Scientist: The target is the DUF6593 domain-containing protein from Crucibulum laeve, possibly just one domain of it: MDSQITLVNSASESVDLVFEKPSISSLHNTVYLNSRPLYTITTRARDGAQTKVFDVSTTHLAITIDRSVFFSDKITFADRNDGKAIKVNDWMKETKIPKQHPIHVMETPYGKFTWKVDVVHRHALYSEADPENPIAYMKPATSSSPMALHLESGTESFREEILGSFLLVEQRMRMKEKESTIGYGVAMEASRPFSLG

The starting binder is a nanobody: QVQLVESGGGLVQAGGSLRLSCAASGFTISNSAVHWYRQAPGKEREWVAAILIEIDTTHYADSVKGRFTISRDNAKNTVYLQMNSLKPEDTAVYYCNVVERVTRRTYNNYWGQGTQVTVSA

Where do they meet?

Colleague: Mainly at the target's V56 to H60 loop and neighbouring strand residues R36, P37 and F54. All three CDRs take part, along with framework residues Y37 and W47. Numbering is sequential along each chain, with no antibody scheme. Every structure and binding effect here is computed, not measured.

Scientist: What does T103G do in the binder's CDR3?

Colleague: The modelled interaction gets stronger. Neither threonine nor glycine touches the target steadily, but binder R105 gains a salt bridge to target D79, plus a hydrogen bond and packing with target H60, which binder Y107 stops resting against. Glycine's flexibility may let the loop resettle. This design becomes the incumbent, the best so far.

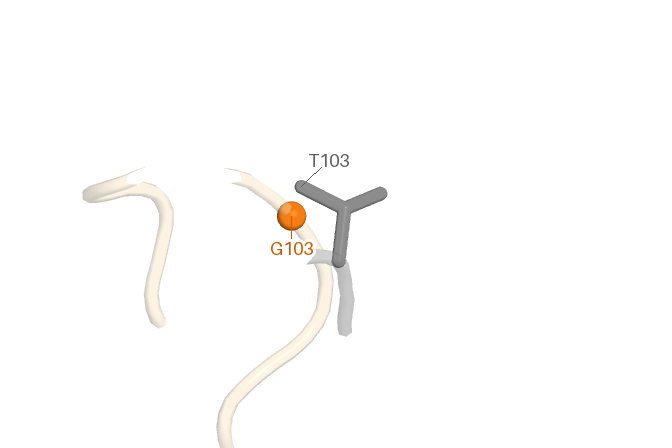
T103G, with no target residue near enough to draw; close-ups show the old side chain gray, the new one orange and target residues blue. These views use one predicted model apiece and draw its polar contacts as dashes; some don't hold up in repeat predictions, and the text doesn't count them.

Scientist: And R101P, in the same loop?

Colleague: That strengthens the modelled interaction too. Arginine only grazes target T59, whereas proline sits against it. The compact ring may fit better while steadying the backbone. The incumbent now carries both T103G and R101P.

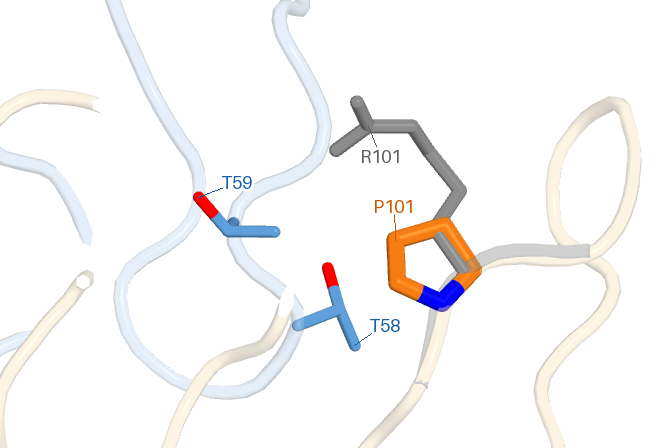
R101P beside target T58 and T59.

Scientist: What about Y107F, also in CDR3?

Colleague: The modelled interaction is about the same. Tyrosine lies against target T58 and hydrogen-bonds to it. Phenylalanine, lacking the hydroxyl, loses the bond but contacts both T58 and target H60, which may compensate. The incumbent stays.

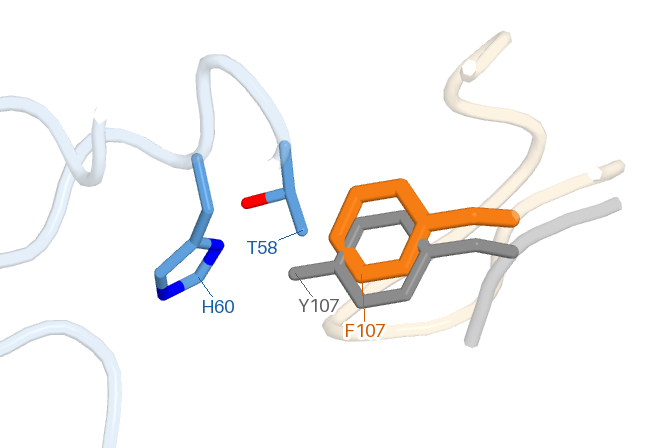
Y107F with target T58 and H60.

Scientist: How does Y107L fare?

Colleague: It gives a weaker modelled interaction, so tyrosine remains. Leucine still touches target T58 without the hydrogen bond, and binder R105 loses its bond and packing with target H60. The cost may lie partly in disturbing that neighbour.

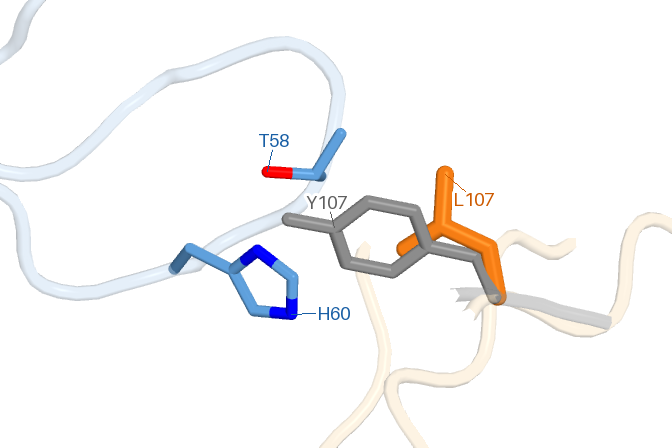
Y107L near target T58 and H60.

Scientist: What happens with H35M in CDR1?

Colleague: The modelled interaction gets much weaker. Histidine nestles against target S57 and hydrogen-bonds to its backbone. With methionine, no reliable binding arrangement emerges, perhaps because its flexible, nonpolar side chain cannot supply that bond. Histidine stays.

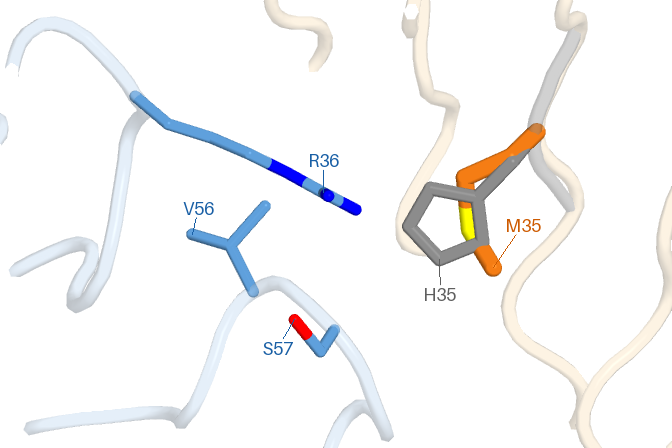
H35M overlaid on the incumbent's pose, with target R36, V56 and S57.

Scientist: Back in CDR3, what about Y107V?

Colleague: The modelled interaction holds roughly level, and the incumbent stands. Valine keeps contact with target T58 but cannot bond to it, and binder R105 loses its hydrogen bond to target H60. Unlike with leucine, R105 still rests against H60, which might account for the difference.

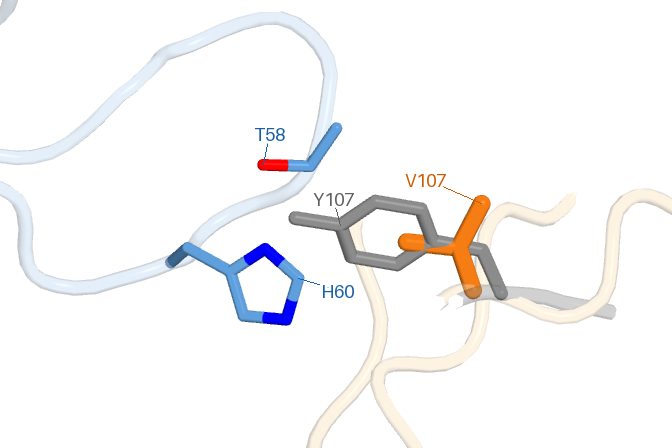
Y107V alongside target T58 and H60.

Scientist: And Y107H?

Colleague: There is no real change in the modelled interaction. Histidine gives up tyrosine's hold on target T58, only brushing it and H60. Meanwhile binder A33 meets target T59, and binder R104 gains a backbone hydrogen bond to H60 and contact with target D82. These may offset the loss, but the substitution is not kept.

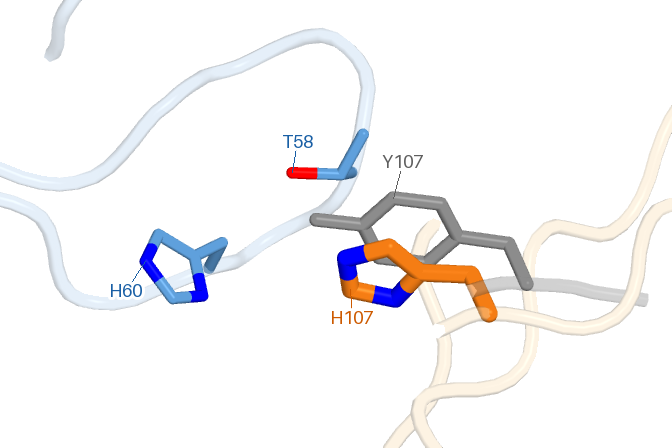
Y107H next to target T58 and H60.

Scientist: What does R104N do in that loop?

Colleague: It leaves the modelled interaction about where it was. In the incumbent, arginine only skims target A78, D79, D82 and G83, and asparagine is similarly loose near H60, A78 and D79. Despite the nearby acids, the positive charge seems to contribute little. The incumbent is unchanged.

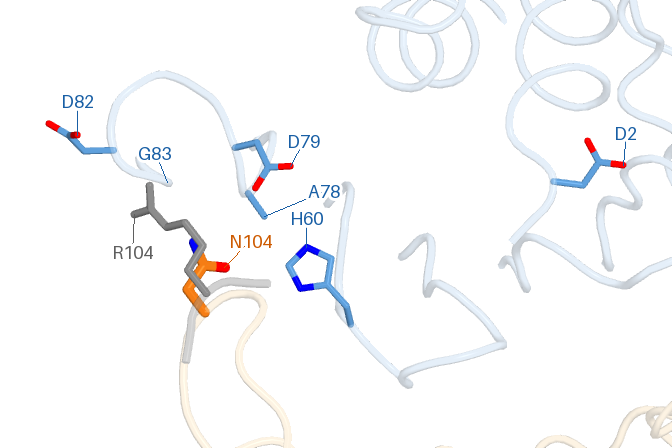
R104N amid target D2, H60, A78, D79, D82 and G83.

Scientist: How about the binder's H59R, in CDR2?

Colleague: The modelled interaction weakens sharply, and the design is dropped. Histidine fits against target P37, T40 and V56, while the arginine design has no dependable placement. A long, charged side chain probably suits this uncharged patch less than a compact ring.

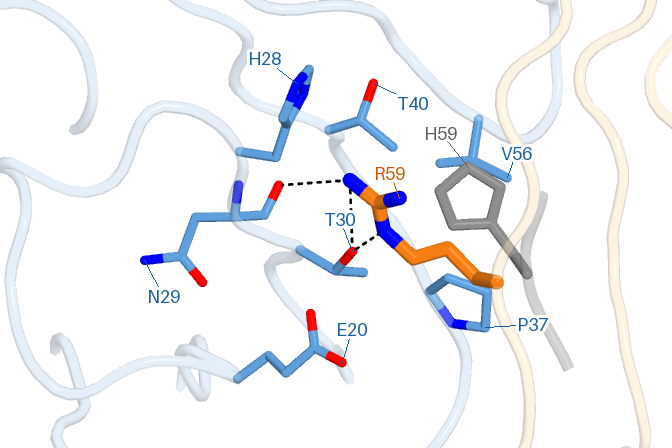
H59R with target E20, H28, N29, T30, P37, T40 and V56.

Scientist: And arginine in CDR1, H35R?

Colleague: Here the modelled interaction is far weaker, so histidine is retained. Its bond and packing with target S57 give way to an uncertain complex. Arginine can donate hydrogen bonds, so that ability alone seems insufficient. Taken with methionine, this suggests the ring's size and geometry matter.

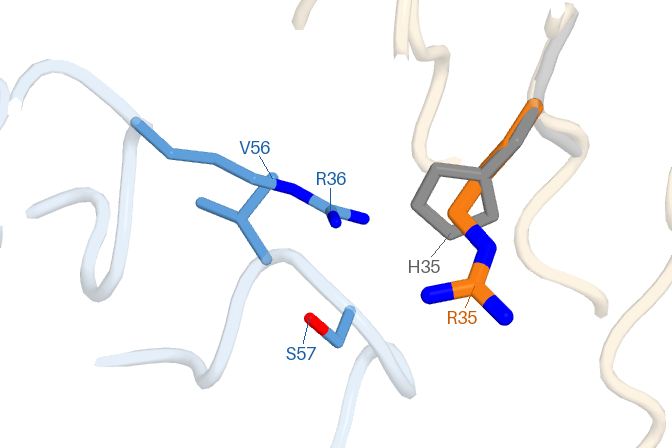
H35R superimposed on the incumbent's pose, near target R36, V56 and S57.

Scientist: What comes of L52A in CDR2?

Colleague: A much weaker modelled interaction. Leucine lies against target V56 and T59, and with alanine the binder finds no convincing position. A methyl group is probably too short to cover those surfaces. Leucine stays.

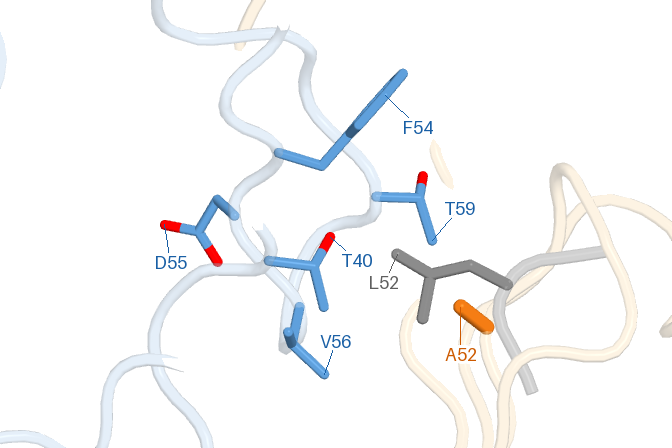
L52A facing target T40, F54, D55, V56 and T59.

Scientist: What about the binder's T57V, further along CDR2?

Colleague: The modelled interaction hardly shifts. Threonine lightly touches target T40 and T42. Valine, similar in shape but nonpolar, settles against T40, while binder H59 trades T40 for target T30. That looks like an even exchange, and the incumbent remains.

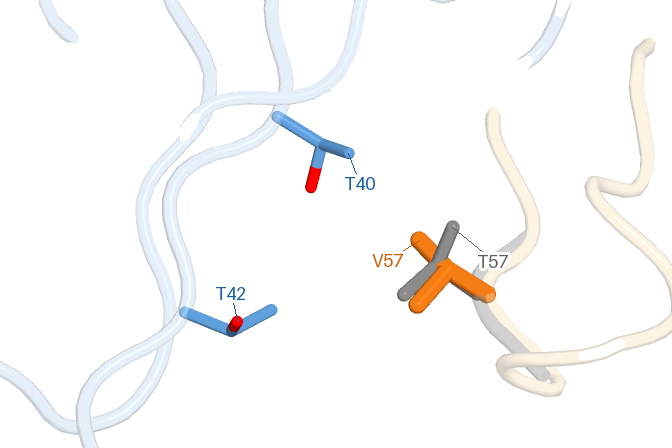
T57V by target T40 and T42.

Scientist: And V99I in CDR3?

Colleague: The modelled interaction is essentially unchanged. Both branched, nonpolar side chains rest against target T58, so the extra carbon apparently fits without adding anything useful. Valine is kept.

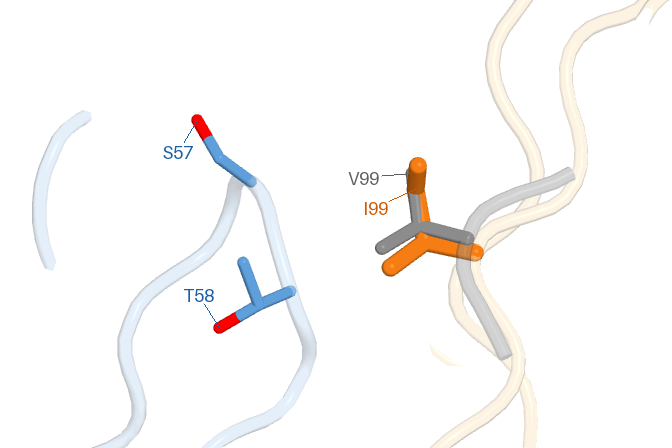
V99I with target S57 and S57's neighbour T58.

Scientist: What does L52D do in CDR2?

Colleague: It makes the modelled interaction far weaker and is set aside. Leucine's contacts with target V56 and T59 give way to no well-defined arrangement. Burying a charge there is likely costly, and since alanine also fares poorly, the common problem seems to be lost nonpolar bulk.

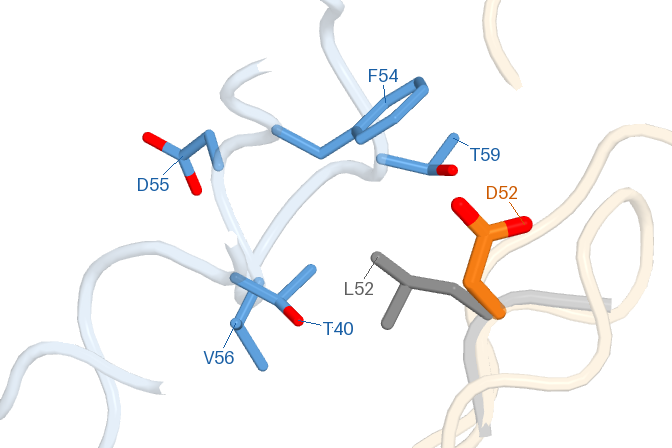
L52D laid onto the incumbent's pose, with target T40, F54, D55, V56 and T59.

Scientist: How does Y107R compare in CDR3?

Colleague: The modelled interaction comes out similar. In place of tyrosine's contacts with target T58, arginine bonds to that residue's backbone and leans on target H60. Binder R105 loses H60 and its salt bridge to target E160, but bonds to the backbone of target A78. Binder R104 gains a backbone bond to H60, and binder A33 reaches target T59. The changes appear to balance, and the incumbent holds.

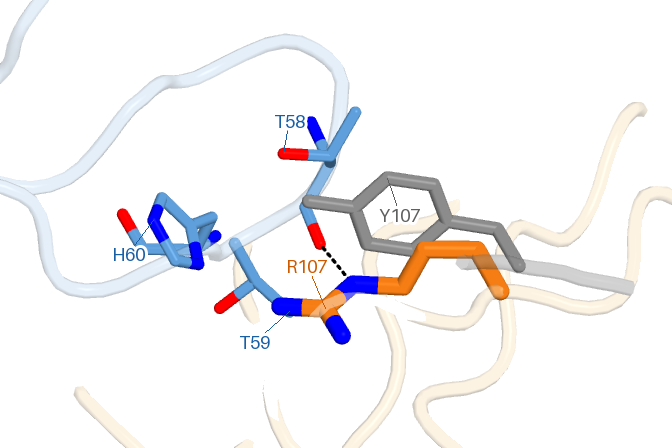
Y107R beside target T58, T59 and H60.

Scientist: And I55V in CDR2?

Colleague: It makes little difference to the modelled interaction. Isoleucine and valine both meet the ring of target F54, so the smaller side chain seems sufficient. Isoleucine remains in the incumbent.

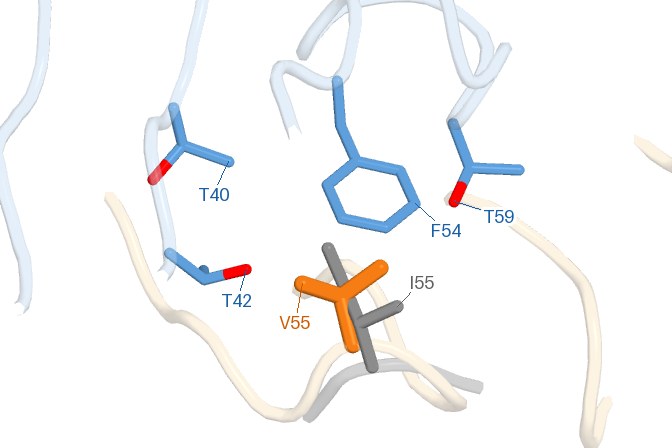
I55V near target T40, T42, F54 and T59.

Scientist: What about V99Q in CDR3?

Colleague: The modelled interaction becomes much weaker. Valine sits against target T58, whereas glutamine only grazes S57 and T58. Binder P101 also loses target T59, binder R105 its salt bridge to target E160, and binder Y107 its bond to T58. Since isoleucine is tolerated, a longer, polar side chain may be unseating the loop. Valine stays.

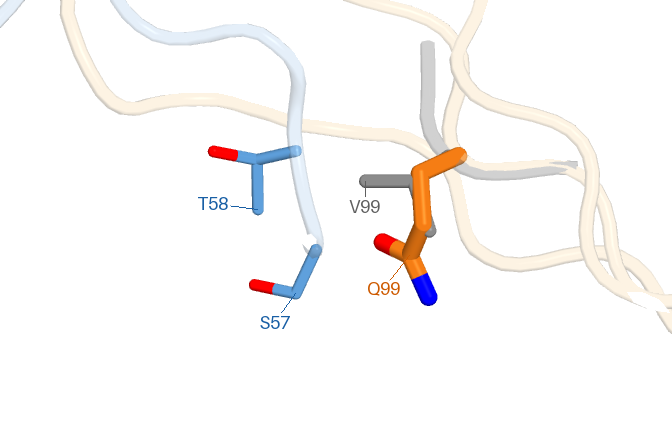
V99Q alongside target S57 and T58.

Scientist: Which design is best overall?

Colleague: The incumbent with T103G and R101P, whose modelled interaction is much stronger than the starting design's and whose interface is confidently predicted. Its sequence is: QVQLVESGGGLVQAGGSLRLSCAASGFTISNSAVHWYRQAPGKEREWVAAILIEIDTTHYADSVKGRFTISRDNAKNTVYLQMNSLKPEDTAVYYCNVVEPVGRRTYNNYWGQGTQVTVSA

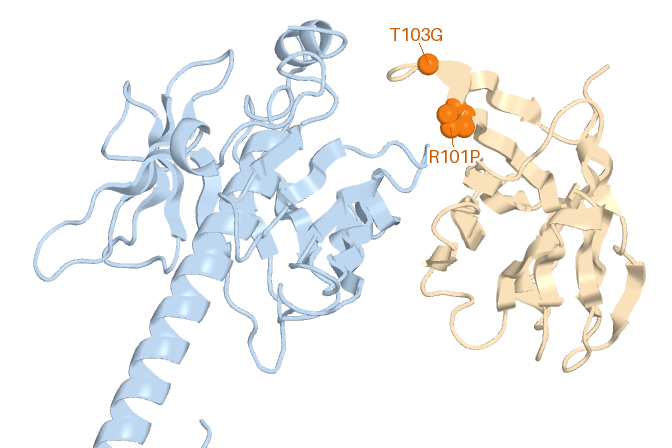
The whole final complex, target pale blue and binder pale orange, with side chains that differ from the start as orange spheres.

Scientist: So what does this target want from a binder?

Colleague: The predictions favor a close fit around the target's V56 to H60 loop. On the binder, that means H35 bonding to the backbone of target S57, L52 covering target V56 and T59, and H59 against target P37, T40 and V56. Position 99 suits valine or isoleucine against target T58, as does position 55 against target F54.

In CDR3 they favor proline at 101 and glycine at 103, with R105 reaching target H60, D79 and E160, although R105 itself is never varied. Neither are binder Y37, W47 and K65, which meet the target's strands at R36, P37 and Y32. Binder positions 57 and 104 tolerate the substitutions tried, and 107 accepts several, though leucine weakens the modelled interaction. Above all, the predictions argue against methionine or arginine at 35, a small or charged side chain at 52, arginine at 59 and glutamine at 99.